Redesigning a nanobody against a HEAT repeat protein

The target is a HEAT repeat domain-containing protein from Nocardioides sp. KC13, possibly just one domain of it.

Target sequence: MIATATELLGLLADESPESVRRIRHDTAPAEVWLEVLQRAPEHADTVALNKALPLTVLRVLAKSEDSRVRFAVVQKKRLSSDLLTQLATDPDEGIRLAVAEHRNTAQSTLRTLATDSWDRVRDAAERRLEDKSGS

Starting nanobody, numbered sequentially along the chain: QVQLQESGGGLVQAGGSLRLSCVASGRSLSDDMMVWFRQAPGKERKFVAAIFEGDPTYAESVKGRFTISRDNAKNTVHLQMNSLKPEDTAVYYCHSFNISLNEQYWGKGTQVTVSS

Here is the predicted structure of the unmutated complex.
């Protein structure tokens, strides 16, 4: 567990294999993640790789200008359907494809993605809608 | 240029309440994470509370006593402080962070003094 923003900033600066493992896997209070994003926004991509991020932190990261950060967010398996709906309108087509493939994406969001400009997104959304409509 | 102006500080007896406000100008901060920090004399600036898209986060020392809220129409953030203690005495700073724009701004602070 990472208890303070100072501790997390120290791990980010150290870059040793153990520090990287802790950043990726340790829990921390939401305020620790948020303070580090405020103090060191250049580390948002590394923060986004953590497997235990609270939803409040994921919502902030989903607004990053860096598509790599937003892509890390959409890969989280326990992402809320509301945040997936937000990401369904992302300018990055790979992120929209990930939303269409995500198990938590709402049917209404899949219907929107079925009209996406990119055929791979449309096809993925249509497959998901057929699976959900099985009798 | 964003400017943040805090108000609502002052002197209050322990157990009392204060409501801080932070008014922003320059651009809408509806997409920003808005944060209150505090700094007691001779100590480091400490996180108090944040709000992002209506979702608040609190330091453990203030949970249940303080409430952060935002009025996007007025470009204003509030901190309702109840059950105040002498250890809450500090200068309270409003802070904005926009991760999309990579922009941050600080207010000048407002003094809160809690007497026993």
């Amino acid at each position: 567990m990472i208890a303070t923003a100072t501790e997390l900033l120290g791990l980010l600066a150290d870059e040793s294999p153990e520090s990287v493992r802790r950043i990726r896997h340790d829990t921390a209070p939401a305020e620790v993640w948020l303070e580090v994003l405020q103090r060191a926004p250049e580390h948002a991509d590394t923060v986004a790789l953590n497997k235990a991020l609270p939803l409040t932190v994921l919502r902030v990261l989903a607004k990053s200008e860096d598509s790599r950060v937003r892509f890390a967010v959409v890969q989280k398996k326990r992402l809320s359907s509301d945040l997936l709906t937000q990401l369904a309108t992302d300018p990055d087509e790979g992120i929209r494809l990930a939303v269409a493939e995500h198990r938590n994406t709402a049917q209404s969001t899949l219907r929107t993605l079925a009209t996406d400009s990119w055929d791979r997104v449309r096809d993925a959304a249509e497959r998901r809608l057929e699976d959900k409509s099985g009798s | 240029q964003v400017q943040l102006q805090e108000s609502g500080g002052g002197l209050v007896q322990a157990g009392g309440s204060l409501r801080l406000s932070c008014v922003a100008s320059g651009r809408s901060l509806s997409d920003d994470m808005m944060v209150w920090f505090r700094q007691a004399p001779g100590k480091e600036r400490k996180f108090v509370a944040a709000i992002f898209e209506g979702d608040p986060t609190y330091a453990e020392s203030v949970k249940g006593r303080f409430t952060i809220s935002r009025d996007n129409a007025k470009n204003t953030v509030h901190l309702q402080m109840n059950s105040l203690k002498p250890e809450d005495t500090a200068v309270y700073y409003c802070h904005s962070f926009n991760i999309s724009l990579n922009e941050q701004y600080w207010g000048k602070g407002t003094q809160v003094t809690v007497s026993s």

None of these binders has been made or tested, so every structure and binding effect here is a prediction.

The first mutant combines D55->S and Y58->S in the nanobody's CDR2. D55 rests against the target's T56 and forms a salt bridge with its R59, while Y58 only grazes the target's E31. Predicted binding is greatly reduced, and the mutant has no reliable placement on the target. Serine cannot supply the negative charge that pairs with R59, though losing the tyrosine ring may also matter.

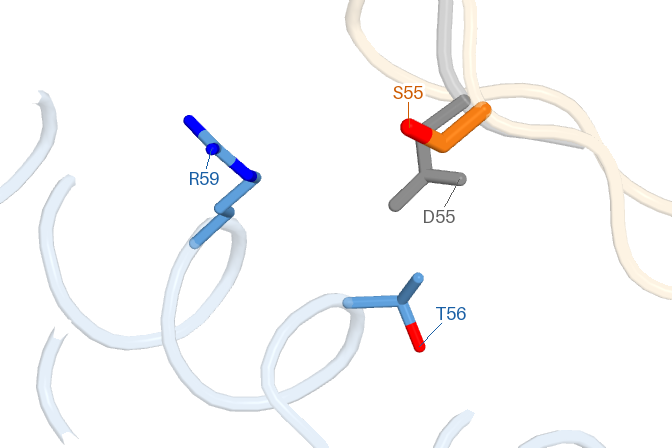
D55->S near the target's T56 and R59, with the old side chain in gray, the new one in orange and target residues in blue. Here and below, any dashes link polar atoms that lie close in one sampled model; the discussion ignores those that don't recur across predictions.

Back on the starting design, Q104->Y changes a CDR3 glutamine that hydrogen-bonds to the target's Q38, including its backbone. This substitution is predicted to destabilize the complex severely, leaving the binding geometry uncertain. A rigid, bulky tyrosine probably cannot reproduce the bonds made by glutamine's amide.

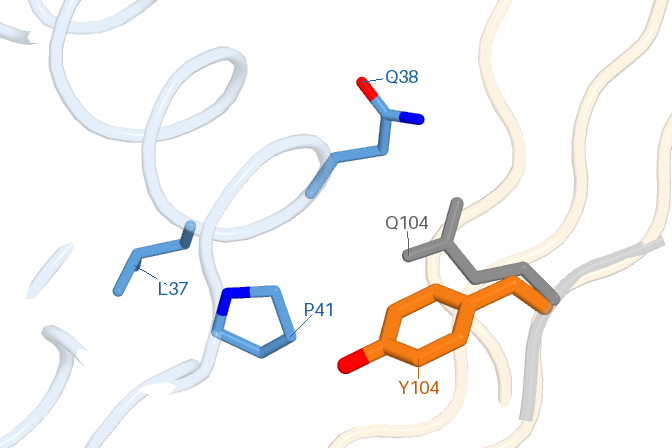
Q104->Y with the target's L37, Q38 and P41.

F52->L alters a CDR2 ring that lies against the target's R59, V60 and K63. The mutant ranks far worse than the starting design. Leucine reaches the same residues, so the contacts alone do not explain the drop. Perhaps a flat ring covers the valine and the long hydrocarbon stems of arginine and lysine more fully.

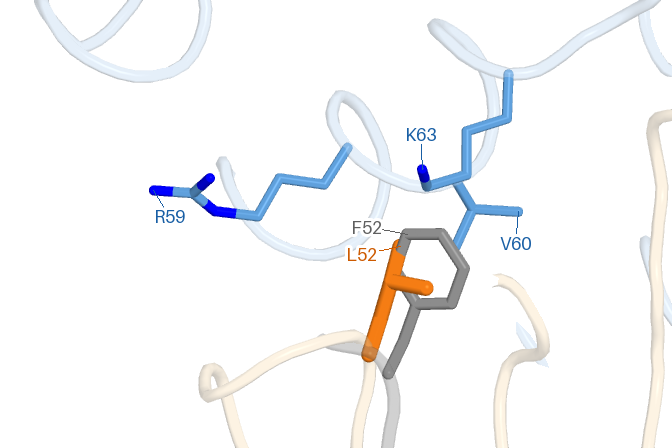
F52->L with the target's R59, V60 and K63.

Next come P56->L and T57->V in CDR2, together with S100->A in CDR3. The nanobody's P56 has no lasting contact, T57 sits against the target's A30, E31 and L34, and S100 hydrogen-bonds to the backbone of the target's K63. Predicted binding is improved, and all three substitutions carry forward into the best design so far.

L56 still has no regular partner, V57 keeps the threonine's neighbors, and A100 gives up the hydrogen bond, just brushing the target's K63 and E65. Valine resembles threonine with a methyl in place of the hydroxyl, which plausibly suits the nonpolar A30 and L34, but the gain belongs to the set as a whole.

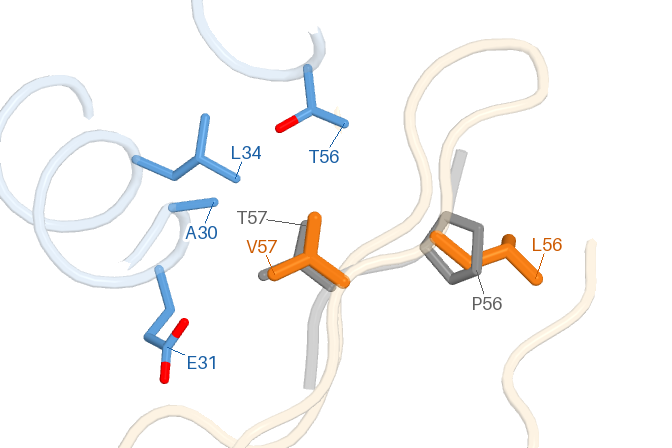
T57->V and P56->L with the target's A30, E31, L34 and T56.

V57->A and A100->P revisit two of those positions: the valine on the target's A30, E31 and L34, and the alanine skimming its K63 and E65. The pair ranks far worse than the best design so far and yields no dependable model of the complex. Alanine may leave a gap beside L34, while proline restricts the loop and removes a backbone NH. Either could be responsible.

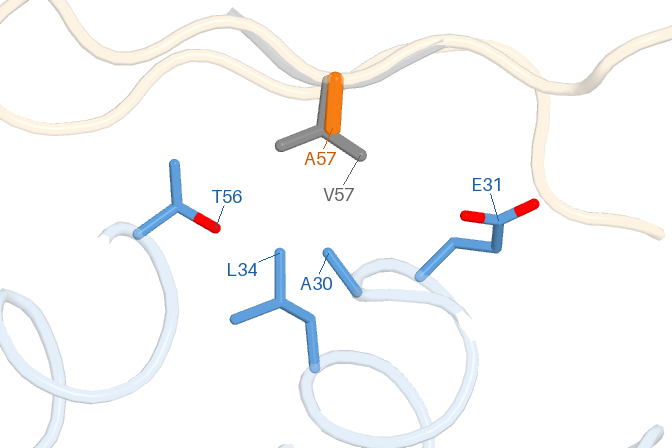
V57->A, laid onto the earlier design's pose, with the target's A30, E31, L34 and T56.

In CDR3, I99->L swaps one isomer for another where the isoleucine meets the target's V60, K63 and S64. Predicted binding is reduced. The leucine keeps V60 and S64 but trades K63 for the target's L61. Moving the side chain's branch point seems to shift its fit unfavorably, at least in this version of the nanobody.

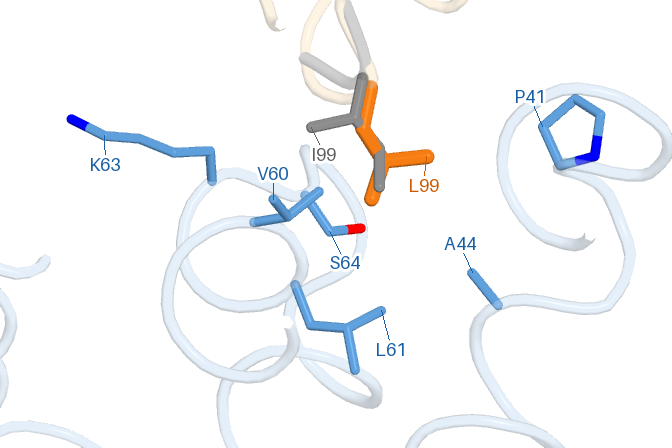
I99->L with the target's V60, L61, K63 and S64.

Another mutant pairs F52->Y with A100->N. The phenylalanine covers the target's R59, V60 and K63, and the alanine lightly touches its K63 and E65. Together the substitutions are predicted to destabilize the complex strongly. N100 hydrogen-bonds to the target backbone at K63 and E65 and nestles against S64 and E65, while Y52 loses touch with K63. The new bonds may not repay a disturbed ring or the cost of stripping water from polar groups.

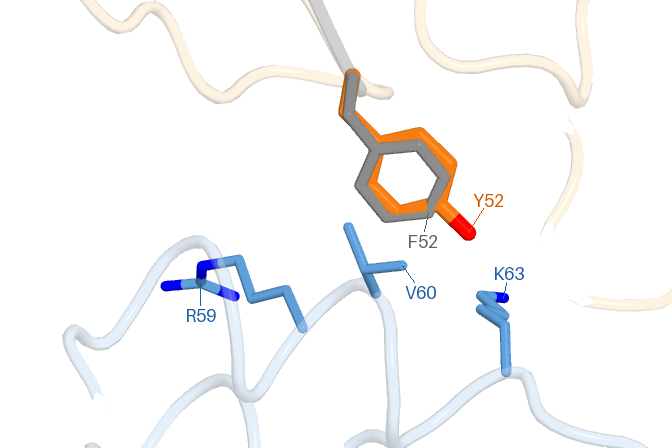
F52->Y with the target's R59, V60 and K63.

E53->F and Y58->F both put phenylalanine into CDR2. E53 forms a salt bridge with the target's K63, and Y58 has only a glancing contact with its E31. This mutant ranks worse. F53 leans on K63, F58 still grazes E31, and the nanobody's D55 packs more closely with the target's R59. The lost charge pair is the likelier cost, although the two substitutions are not separated.

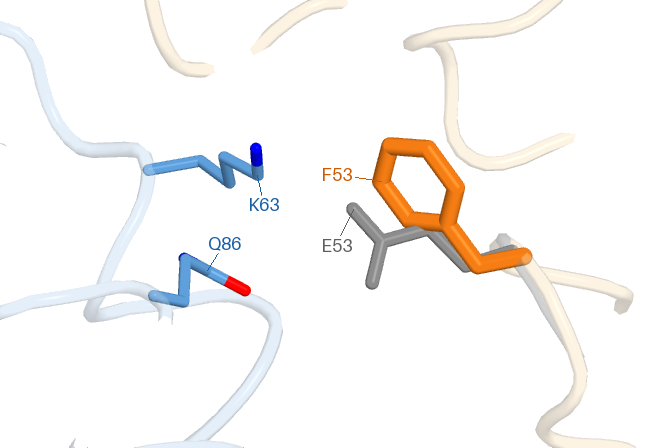
E53->F with the target's K63 and Q86.

V57->K places a long, positive side chain where valine contacts the target's A30, E31 and L34. Predicted binding is sharply reduced, with no trustworthy docking arrangement. Lysine could in principle pair with E31, but the site probably favors a compact group that fits against A30 and L34.

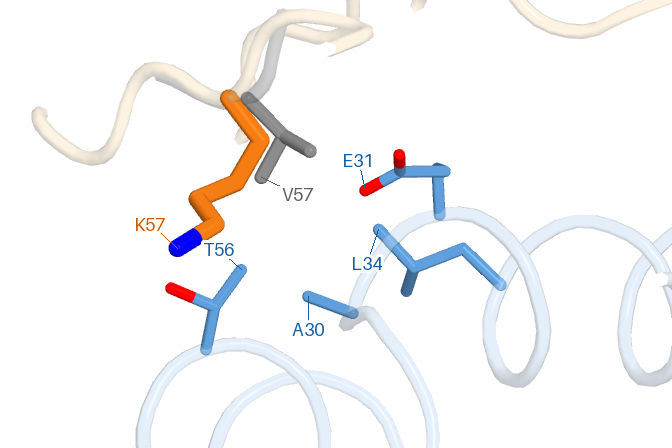
V57->K with the target's A30, E31, L34 and T56.

D55->E, Y58->R and Q104->L arrive together. D55 touches the target's T56 and pairs with its R59, Y58 brushes its E31, and Q104 both packs against and hydrogen-bonds to its Q38. The combination ranks far worse, and its position on the target is unresolved. Leucine's side chain cannot make hydrogen bonds, which is one plausible cause. Glutamate keeps the charge but lengthens the reach, and arginine adds a positive charge, so neither can be ruled out.

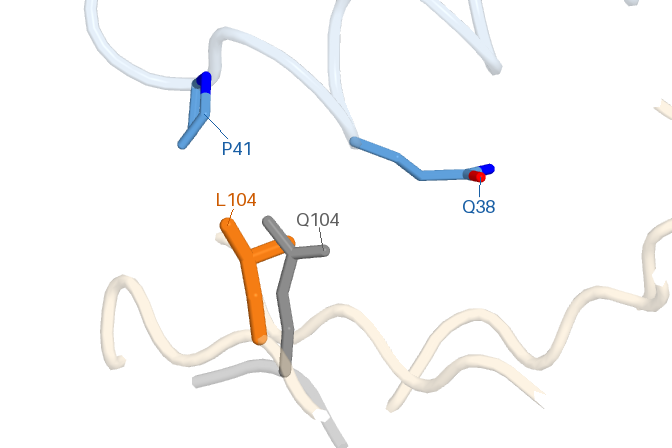
Q104->L with the target's Q38 and P41.

I99->N puts an amide in place of the isoleucine resting on the target's V60, K63 and S64. A large drop in predicted binding follows, and no convincing bound structure emerges. Asparagine is fairly similar in size, so its polarity is the probable problem next to the nonpolar V60.

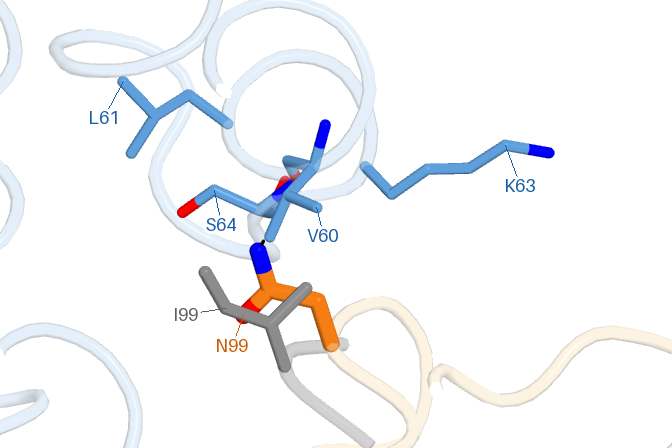
I99->N with the target's V60, L61, K63 and S64.

F52->Y returns, now with F97->L in CDR3. F52 lies over the target's R59, V60 and K63, and F97 over its L37 and Q38. The mutant is predicted to destabilize the complex greatly and cannot be positioned with confidence. One ring gains a hydroxyl while the other gives way to a smaller side chain, so packing could suffer at either site.

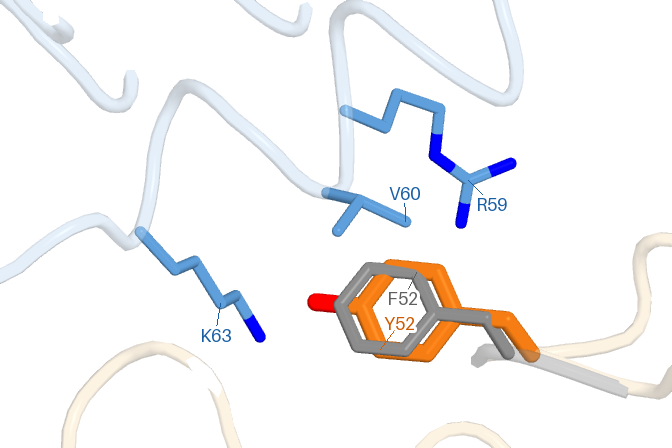
F52->Y with the target's R59, V60 and K63.

V57->A, F97->M and I99->T change three hydrophobic contacts. V57 meets the target's A30, E31 and L34, F97 its L37 and Q38, and I99 its V60, K63 and S64. The result ranks far worse, without a well-defined binding mode. Each replacement is smaller, more flexible or more polar, which likely loosens the fit, though their shares are unknown.

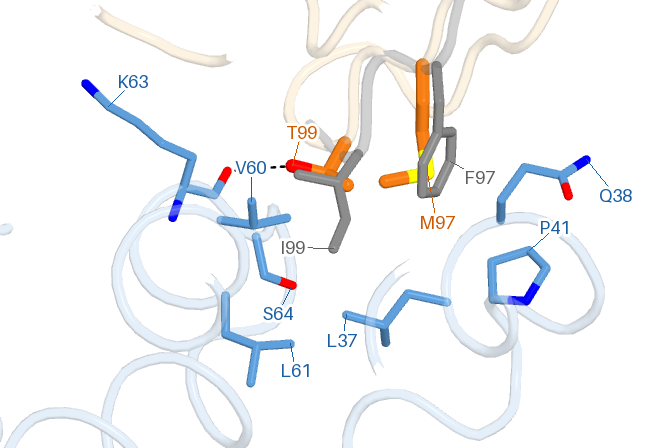
I99->T and F97->M with the target's L37, Q38, P41, V60, L61, K63 and S64.

With D55->G and F97->G, glycine replaces both the aspartate at the target's T56 and R59 and the ring at its L37 and Q38. Predicted binding falls steeply, and the modelled placement is unreliable. Removing these side chains eliminates a salt bridge and a broad packing surface, and may also make both loops floppier.

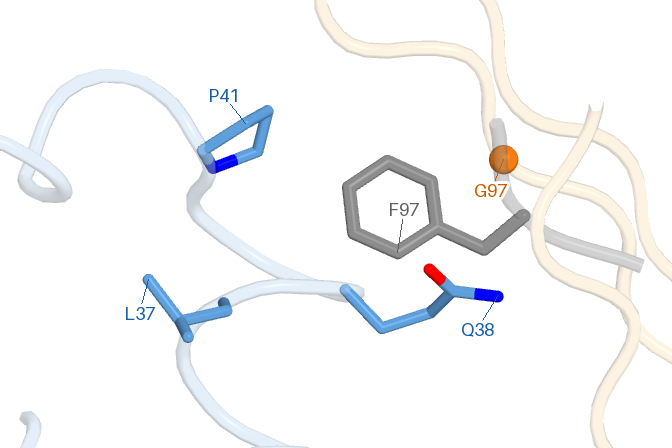
F97->G with the target's L37, Q38 and P41.

Within CDR2, F52->Y, E53->G and V57->T are combined. F52 contacts the target's R59, V60 and K63, E53 pairs with that same lysine, and V57 sits on the target's A30, E31 and L34. This mutant ranks far worse. T57 retains the valine's partners and the nanobody's D55 gains a hydrogen bond to the target's T56, but neither Y52 nor G53 holds K63. Letting go of that lysine may be costly. Tyrosine at 52 has now fared badly in three combinations, which makes it suspect without isolating its effect.

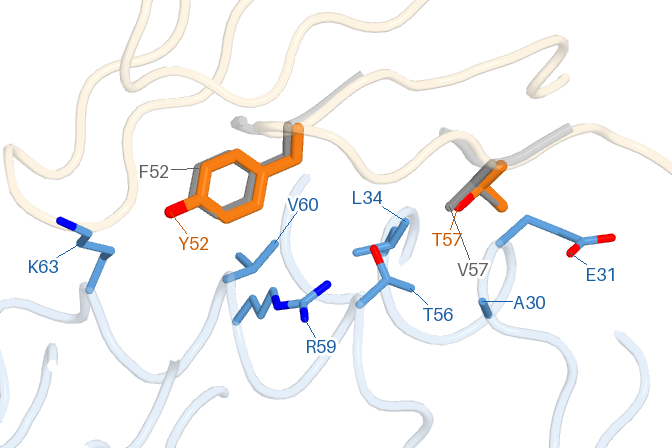
V57->T and F52->Y with the target's A30, E31, L34, T56, R59, V60 and K63.

E53->L and Q104->H alter the salt bridge to the target's K63 and the glutamine bonded to its Q38. The pair is predicted to destabilize the complex heavily, and no clear bound arrangement is found. Leucine has no charge to offer the lysine. Histidine can form hydrogen bonds, but its ring may not place them where glutamine does.

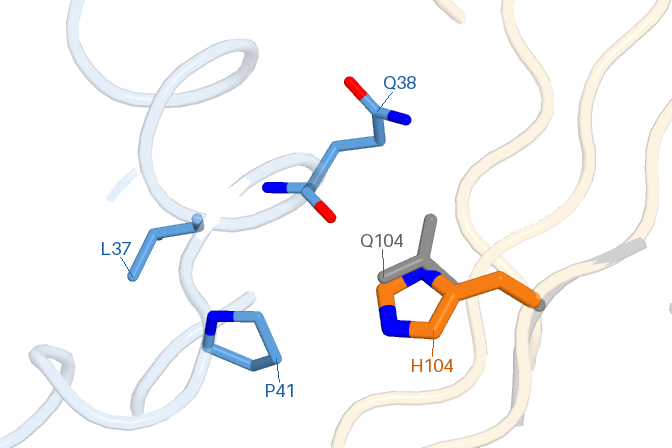
Q104->H with the target's L37, Q38 and P41.

In CDR1, M33->L changes a methionine that touches the target's L34. Predicted binding is improved, making this mutant the best design so far. L33 keeps the contact with L34, and the nanobody's V57 now also reaches the target's T56. Leucine is just as much at home on a nonpolar surface but is less flexible, so it may settle against the helix at lower cost.

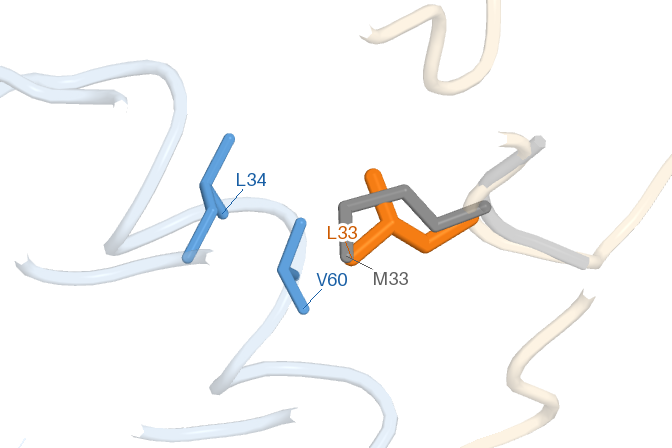
M33->L with the target's L34 and V60.

On that background, L29->I in CDR1 is combined with I99->L. L29 has no persistent contact with the target, while I99 rests on its V60, K63 and S64. The mutant ranks better, and both substitutions are kept.

I29 also makes no lasting contact. L99 holds all of the isoleucine's partners and adds a hydrogen bond between its backbone and that of the target's E65. The nanobody's L33 extends to the target's V60, while V57 loses the target's T56. Since I99->L alone ranked worse earlier, its effect seems to depend on context. L33 or I29 might help CDR3 sit differently, or L29->I might supply the gain itself.

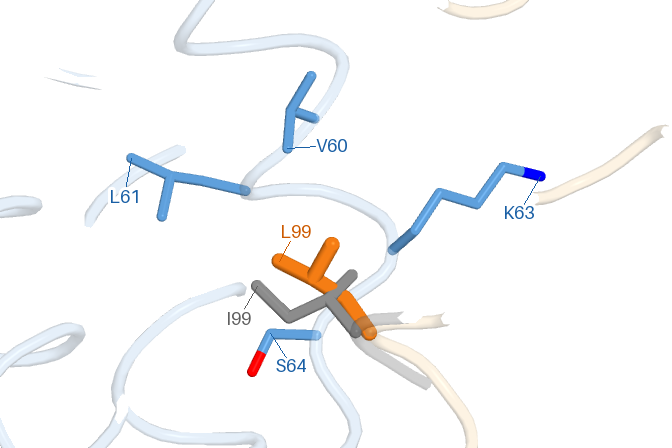
I99->L with the target's V60, L61, K63 and S64.

This design is the best overall. It carries L29->I, M33->L, P56->L, T57->V, I99->L and S100->A, ranks far better than the starting nanobody, and has a confidently predicted interface.

Final sequence: QVQLQESGGGLVQAGGSLRLSCVASGRSISDDLMVWFRQAPGKERKFVAAIFEGDLVYAESVKGRFTISRDNAKNTVHLQMNSLKPEDTAVYYCHSFNLALNEQYWGKGTQVTVSS

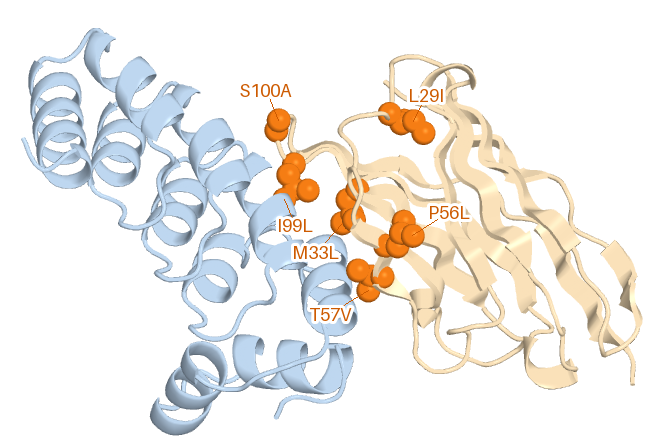
The whole final complex, with the target in pale blue, the nanobody in pale orange and side chains that differ from the start as orange spheres.

For this target, the predictions favor close hydrophobic packing on the helical surface around its L34 and V60. On the nanobody, that means leucine at 33, a compact branched residue such as valine at 57, and leucine or isoleucine at 99, depending on the surroundings. Phenylalanine is favored at 52, over the target's R59, V60 and K63, and at 97, over its L37, Q38 and P41, though 97 was only changed alongside other positions. The framework's F37 and F47 add packing on the target's E35, Q38 and E31, and CDR3's H95 on Q38, but these were never varied.

The predictions also favor keeping specific polar partners: the nanobody's E53 for the target's K63, D55 for its R59, and Q104 for its Q38. Evidence for the two acids comes only from combined substitutions. Alanine serves at 100, where the final model bonds it to the target's K63 through the backbone.

The clearest things to avoid are leucine at 52, lysine at 57, asparagine at 99 and tyrosine at 104, each of which ranks far worse on its own. Tyrosine at 52, alanine at 57 and loss of the salt bridges also look risky. The predicted gains come from mostly modest changes toward aliphatic side chains, with the aromatic rings and charge pairs left in place.